Biochemist: A tryptophan stands out on one helix of our target, a winged helix-turn-helix domain-containing protein from Bacteria candidate phyla. The binder is a nanobody, numbered sequentially rather than by antibody convention.

Target: MTADDIGVAAGRVWRYLLERQPSALSRIAREVEGGQALVWMALGWLAREGKVEFAQEGRACVVRLRD

Starting nanobody: EVQLVESGGGLVQPGGSLRLSCAASGGTISSFDVGWFRQAPGKEREFVAAIDRTFGILAYADSVKGRFTISADNSKNTAYLQMNSLKPEDTAVYYCAKVGRSLKADWGQGTLVTVSS

Backbone model:
């Protein structure tokens, strides 16, 4: 697993959210190609770049694109 | 604050083409991600296409892949949606918006595309 792999996965997660936001973090990790660990790292990357935010909605952690 | 204005809509026959424009003012189009959305009468607004400025990724809804192309021209501060092989189900008001948490807060007037014989 390389930094390039994480960057590619970040693009996949971003595209997923364009169509499916808001989405539970667990659903994103399950449905996006690349495997769960890579997707979690990609979400971390997107958060660092200011592209996503996390919110607690009930018992789920929900991910949305950031303004 | 950035403002986005849509233009280029019209009446076109099935199989035809149109190019929509999304002109930015009050900000620079290259500084944010831009998306196109559409709303047919009586339906919810749906995602069409978006361009990611950080990763250079173009995203499309499954229903438009291979037919629509999103692009931007930084020198004209404008994003575009090239729509080819248009179908009656593409009839809608098309909106461009800054991609973000709430897309309804920034909606402009939109531009009407009608695909009909």
């Amino acid at each position: 697993m390389t930094a390039d792999d994480i960057g590619v996965a970040a693009g996949r997660v971003w595209r997923y959210l364009l169509e499916r936001q808001p989405s539970a973090l667990s659903r994103i990790a399950r449905e996006v190609e690349g495997g769960q660990a890579l997707v979690w790292m990609a979400l971390g990357w997107l958060a660092r770049e200011g592209k996503v935010e996390f919110a607690q909605e009930g018992r789920a952690c929900v991910v949305r694109l950031r303004d | 604050e950035v403002q986005l204005v849509e233009s280029g809509g019209g009446l076109v026959q099935p199989g035809g083409s149109l190019r929509l424009s999304c002109a930015a003012s009050g900000g620079t189009i290259s500084s944010f991600d831009v998306g196109w959305f559409r709303q047919a009468p009586g339906k919810e607004r749906e995602f069409v296409a978006a361009i990611d400025r950080t990763f250079g990724i173009l995203a499309y809804a499954d229903s438009v892949k291979g037919r629509f192309t999103i692009s931007a021209d930084n020198s004209k501060n404008t994003a575009y949606l090239q729509m080819n092989s248009l179908k009656p189900e593409d009839t809608a008001v098309y909106y461009c918006a800054k991609v973000g948490r709430s897309l309804k807060a920034d909606w402009g007037q939109g531009t009407l595309v009608t695909v009909s014989s």

Structural biologist: Every structure and binding effect here comes from computation, not measurement. The starting nanobody has no reliable pose, so its contacts are unknown.

Biochemist: What is your best estimate for D33N, in the nanobody's CDR1: does it strengthen, weaken or preserve binding?

Structural biologist: Weakens, by this estimate. The mutation removes a negative charge, but the pose remains uncertain, so I can't say why that would matter.

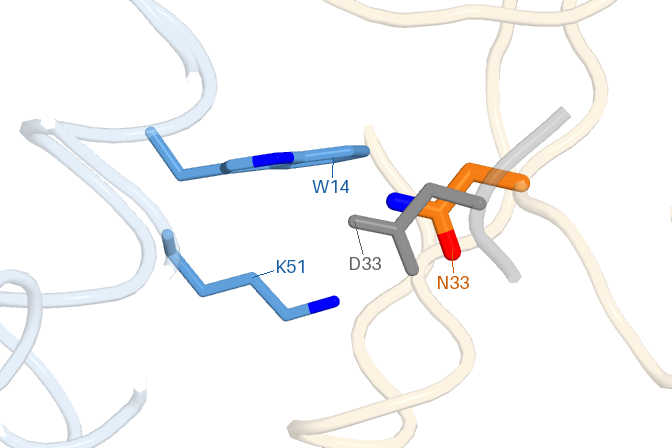
D33N near the target's Trp14 and Lys51, with the old side chain gray, the new one orange and target residues blue. Each close-up shows one of several predicted models, with close polar atoms joined by dashes; the text follows the consensus of the predictions, so the two can differ.

Biochemist: Is it true that R101N, in CDR3, would leave binding unaffected?

Structural biologist: Yes, essentially unaffected in the prediction. Losing this positive charge doesn't settle the pose, and we keep the starting design.

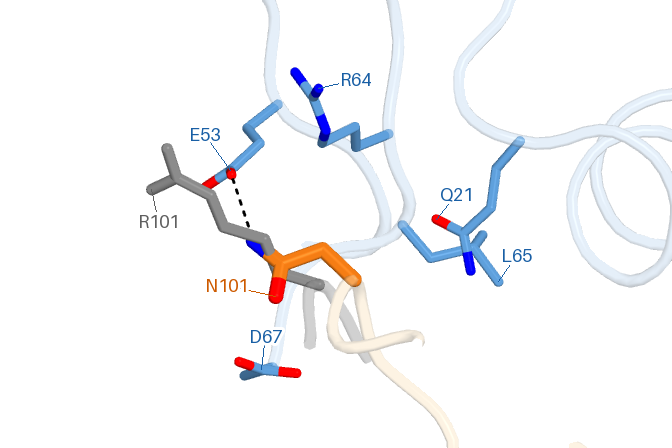
R101N with the target's Glu53, Arg64 and Asp67.

Biochemist: After D33Q and R101Y together, how well does it bind?

Structural biologist: Probably less well than the starting design. Two charges disappear at once, and there are no trustworthy contacts to show which matters.

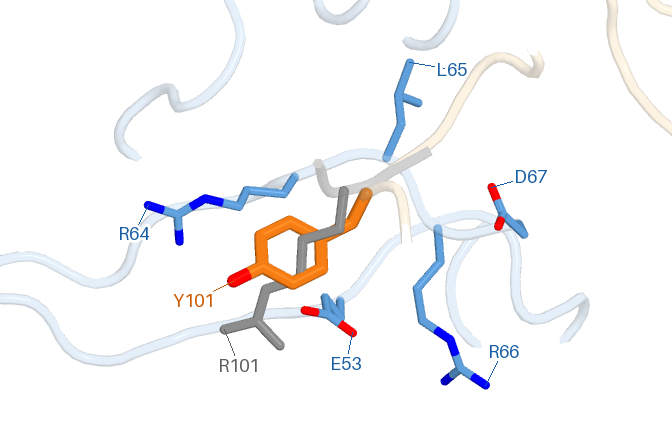
R101Y with the target's Glu53, Arg64, Leu65 and Asp67.

Biochemist: Is binding enhanced by T54I in CDR2, plus K98H, V99W and R101H in CDR3?

Structural biologist: No, it is predicted to diminish. This more aromatic variant also lacks a dependable pose, so the loss goes unexplained.

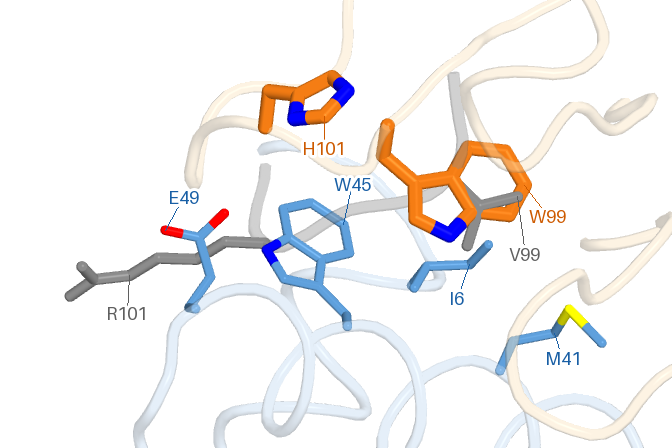
R101H and V99W near the target's Met41, Trp45 and Glu49, with the old binder laid onto the new pose.

Biochemist: Would F55W and I57W, both in CDR2, strengthen, weaken or preserve binding?

Structural biologist: Strengthen, by this estimate, and a credible pose emerges. The nanobody's Trp55 rests against the target's Trp45 and Glu49, while its Trp57 lies across the target's Ala10, Gly11, Trp14, Leu46 and Lys51. Small alanine and glycine residues plausibly leave room on the helix for a broad ring. The pair becomes the best design so far, though this variant can't divide the credit.

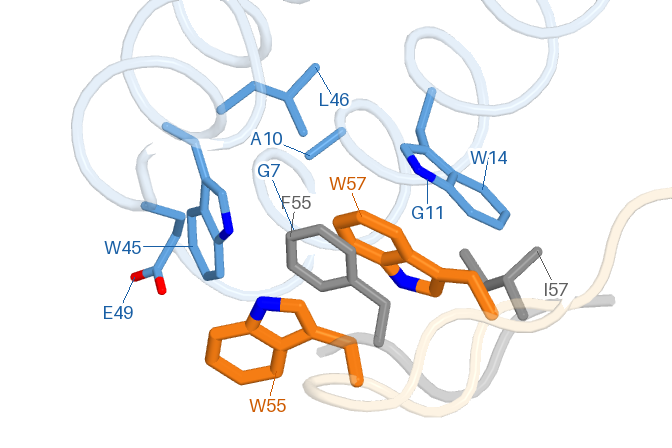
I57W and F55W with the target's Ala10, Gly11, Trp14, Trp45 and Glu49.

Biochemist: Then take W57L, replacing the ring on that patch. Is it true that binding would be unaffected?

Structural biologist: No, predicted binding would drop. Leucine retains only the contact with the target's Trp14. The nanobody's Thr54 gains a hydrogen bond to the target's Lys51, and its Trp55 reaches Leu46, but apparently neither replaces the ring's coverage. Trp57 stays.

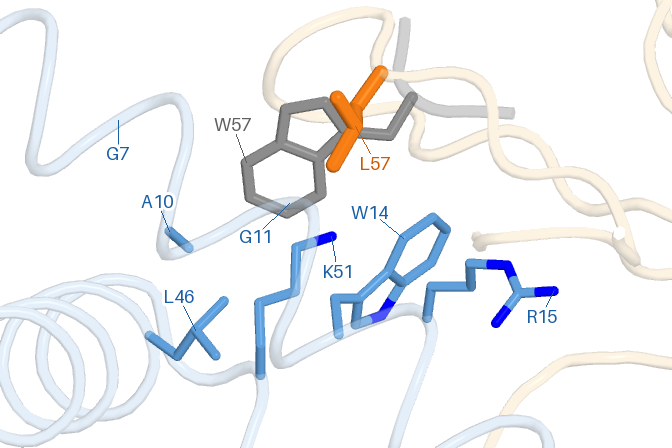
W57L with the target's Ala10, Gly11, Trp14 and Leu46.

Biochemist: The nanobody's Arg101 forms a salt bridge with the target's Glu53 and backbone hydrogen bonds with Leu65 and Asp67, while pressing against the similarly charged Arg64. After R101L, how well does it bind?

Structural biologist: Probably better than before, and we keep it. Yet leucine only grazes the target's Asp67, and the nanobody's Gly100 loses a backbone hydrogen bond to Gln21. Relief from repulsion by Arg64 may contribute, although neutral asparagine brought no gain in the unsettled starting design.

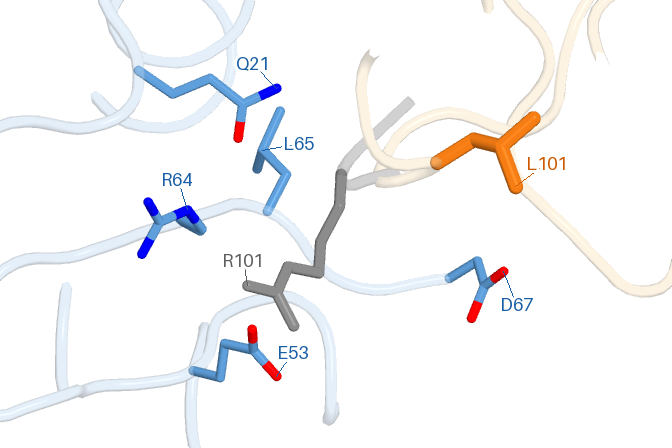
R101L with the target's Gln21, Glu53, Arg64 and Asp67.

Biochemist: Now T54R, W55Y, W57N and V99H. Thr54 brushes the target's Glu49 and Lys51, the tryptophans cover their helical patches, and Val99 sits against the target's Leu18 and Leu65. Is binding enhanced?

Structural biologist: No, greatly diminished in the prediction, and the pose becomes unreliable. I suspect the cost lies in making several hydrophobic contacts more polar, but no single mutation can be blamed.

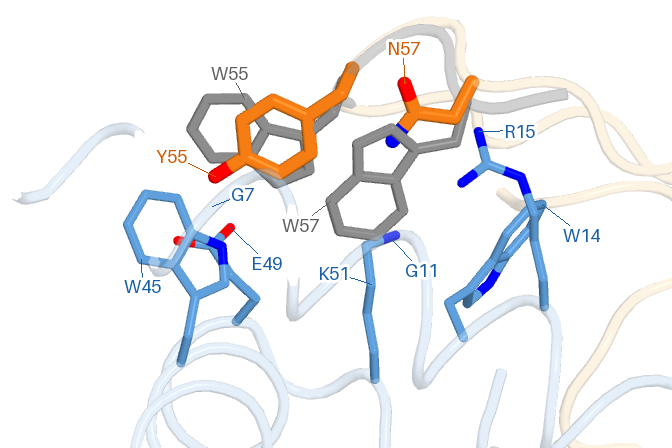
W57N and W55Y with the target's Gly11, Trp14, Trp45 and Glu49, the variant laid onto the earlier design's pose.

Biochemist: What is your estimate for W57Y with L101N? Trp57 spans the patch around the target's Gly11, and Leu101 just skims its Asp67.

Structural biologist: Binding is preserved, by this estimate, so the best design so far stands. Tyrosine covers only the target's Gly11 and Trp14. Asparagine hydrogen-bonds to the target's Glu53, contacts Arg64 and restores the backbone bonds with Leu65 and Asp67. Elsewhere, the nanobody gains contacts with Leu46 and Lys51 but loses hydrogen bonds to Trp14 and Arg15. Gains and losses may cancel.

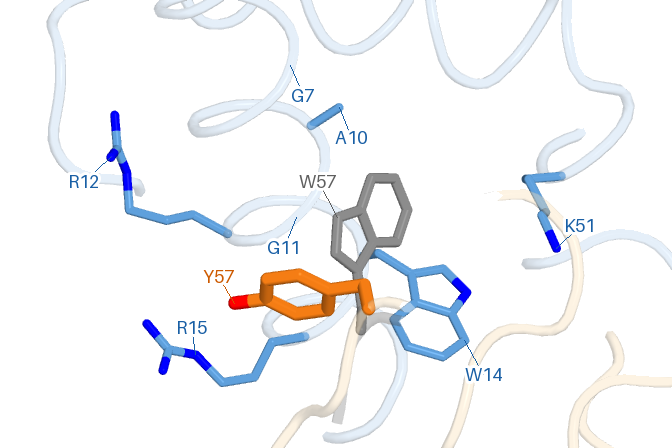
W57Y with the target's Ala10, Gly11, Trp14 and Lys51.

Biochemist: The nanobody's Asp33 touches and hydrogen-bonds to the target's Trp14 and forms a salt bridge with Lys51. Its Ile51, in CDR2, hardly reaches Trp14. Is it true that D33Y with I51T would leave binding unaffected?

Structural biologist: No, computed binding would drop steeply, leaving no credible pose. Tyrosine cannot make that salt bridge, and every variant replacing Asp33 has fared worse. That suggests the acid matters, though I51T may share the blame.

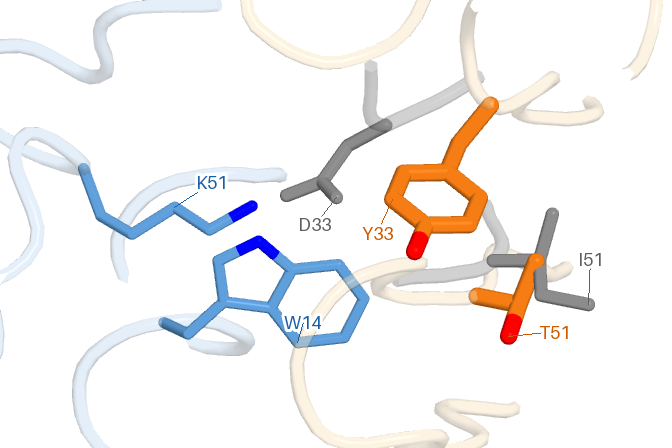
D33Y and I51T with the target's Trp14 and Lys51.

Biochemist: Ala59, in CDR2, rests against the target's Arg15. After A59E, how well does the nanobody bind?

Structural biologist: Probably less well than before. Glutamate does form a salt bridge with Arg15, as does the nanobody's Asp62, and it touches the target's Trp14. But although other hydrogen bonds appear, those from the nanobody's Asp33 to Trp14 and from its Leu58 backbone to Arg15 vanish. The longer side chain may disturb a close fit, so alanine stays.

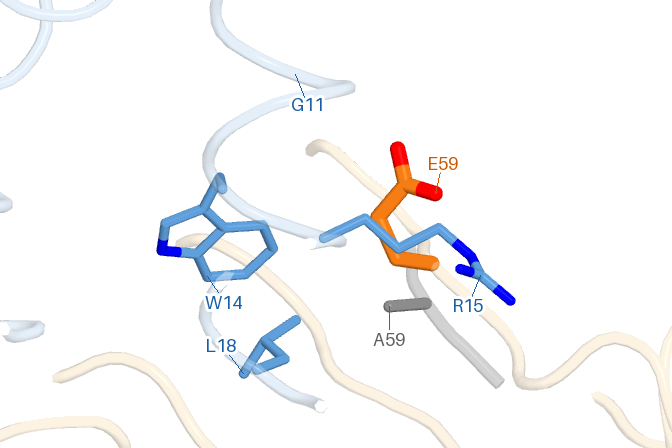
A59E with the target's Trp14, Arg15 and Leu18.

Biochemist: Trp55 lies against the target's Trp45 and Glu49. Is binding enhanced by W55F, which restores the original residue?

Structural biologist: Yes, enhanced in the model, and we carry it forward. Phenylalanine keeps both contacts and adds the target's Lys51, which the nanobody's Trp57 leaves. Thr54 now hydrogen-bonds to that lysine, and the Val99 backbone to the target's Gln21. The smaller ring may let the loops seat better. It also suggests that Trp57 drove the earlier gain from the tryptophan pair.

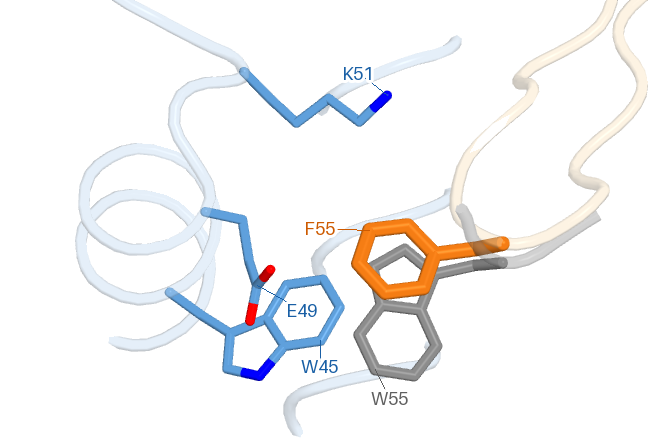
W55F with the target's Trp45, Glu49 and Lys51.

Biochemist: Consider F32I in CDR1, D52E in CDR2, and S102Y and A105K in CDR3. Of the old residues, only Asp52 makes steady contact, touching the target's Trp14 and forming a salt bridge with Lys51. Do they strengthen, weaken or preserve binding?

Structural biologist: Strengthen, by this estimate, and all four are kept. Glu52 retains those interactions and also lies against Lys51, while Tyr102 meets the target's Gln21. Ile32 and Lys105 make no lasting contact. The nanobody's Asp33 loses its hydrogen bond to Trp14, and Phe55 its contact with Lys51. Glutamate's extra reach may help, but its effect isn't isolated.

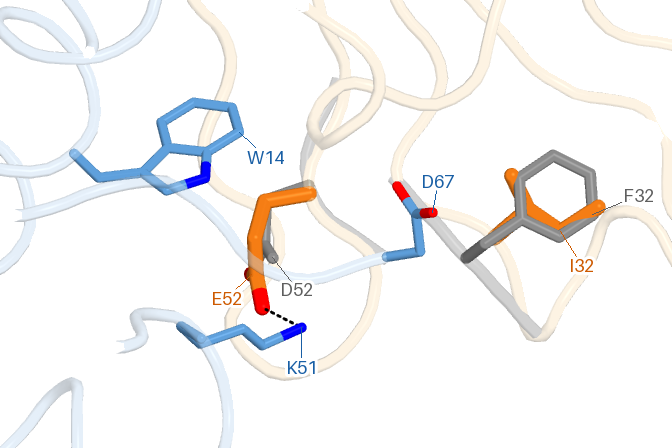
D52E and F32I with the target's Trp14, Lys51 and Asp67.

Biochemist: Neither Leu103 nor Lys104, in CDR3, touches the target consistently. Is it true that L103I with K104G would leave binding unaffected?

Structural biologist: No, predicted binding would rise, making this the best design so far. The new residues stay off the target too, though the nanobody's Leu101 now settles against the target's Gln21. A change in loop shape is possible, but the contacts explain little.

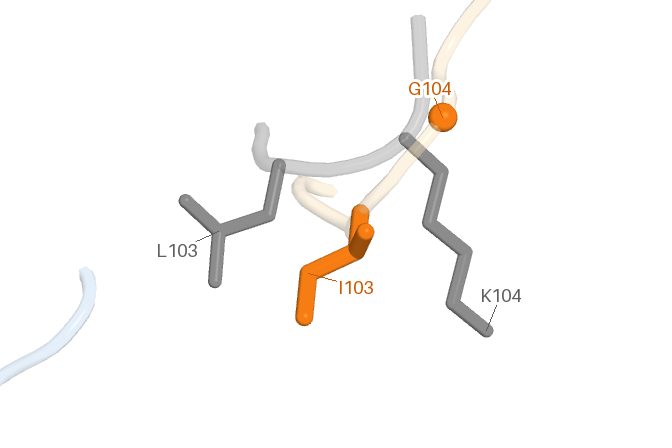
L103I and K104G, with the old binder laid onto the new pose and no target residue close enough to draw.

Biochemist: With Leu101 against that glutamine, how well does the nanobody bind after L101R?

Structural biologist: Probably far less well than before. Arginine recovers its salt bridge with the target's Glu53 and its backbone bonds, but again crowds the positive Arg64. The nanobody's Gly100 bonds to the target's Gln21, while Val99 loses its bond there, Thr54 its bond to Lys51, and Lys98 its contact with Asp67. Repulsion and a shifted fit plausibly outweigh the gains, so leucine stays.

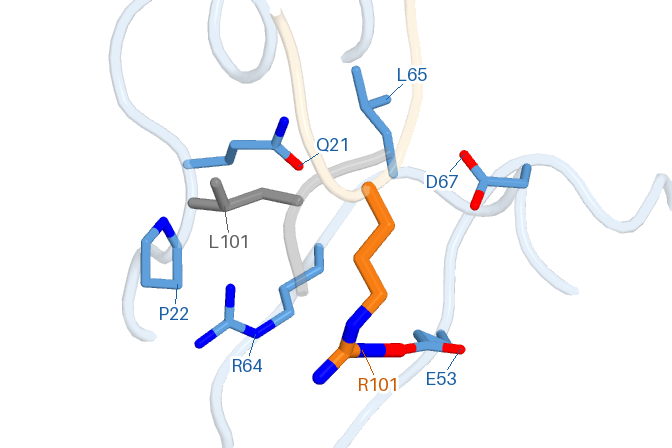
L101R with the target's Gln21, Glu53, Arg64 and Asp67.

Biochemist: Thr54 hydrogen-bonds to the target's Lys51, and Phe55 rests on its Trp45 and Glu49. Is binding enhanced by T54V with F55V?

Structural biologist: No, it is expected to diminish sharply. Neither valine holds a contact, the nanobody's Arg53 ends up near the positive Lys51, and CDR3 loses contacts with the target's Gln21 and Asp67. Removing both a hydroxyl and a ring probably unseats CDR2, though I can't separate their effects.

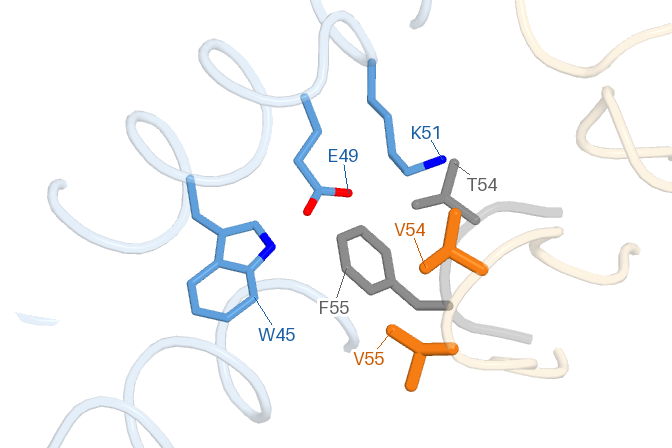
F55V and T54V with the target's Trp45, Glu49 and Lys51.

Biochemist: Which design comes out best overall?

Structural biologist: The one carrying F32I, D52E, I57W, R101L, S102Y, L103I, K104G and A105K. It has a confidently modelled interface and is predicted to bind far better than the start.

Final nanobody: EVQLVESGGGLVQPGGSLRLSCAASGGTISSIDVGWFRQAPGKEREFVAAIERTFGWLAYADSVKGRFTISADNSKNTAYLQMNSLKPEDTAVYYCAKVGLYIGKDWGQGTLVTVSS

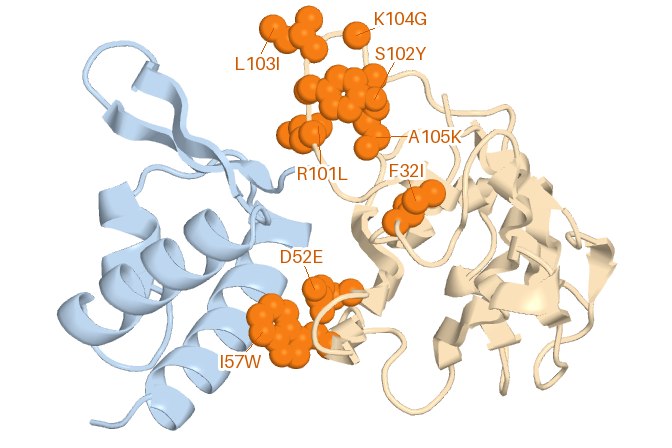
The final complex, with the target pale blue, the nanobody pale orange and side chains that differ from the start as orange spheres.

Biochemist: So what does this target want from a binder?

Structural biologist: The predictions favor a broad ring at nanobody position 57, with tryptophan covering the target's Ala10, Gly11, Trp14 and Leu46, and phenylalanine at 55 against its Trp45 and Glu49. They favor acids at 33 and 52 and a hydroxyl at 54, all engaging the target's Lys51, and a small residue at 59 beside its Arg15. The nanobody's Phe47, Ala50 and Val99 supply hydrophobic contact around the target's Leu18, though none was changed alone. Position 101 seems to suit an uncharged residue, with leucine resting on the target's Gln21.

They disfavor arginine at 101, glutamate at 59, and variants that give up Asp33 or the rings at 55 and 57. Even a salt bridge can accompany weaker predicted binding when the surrounding fit changes.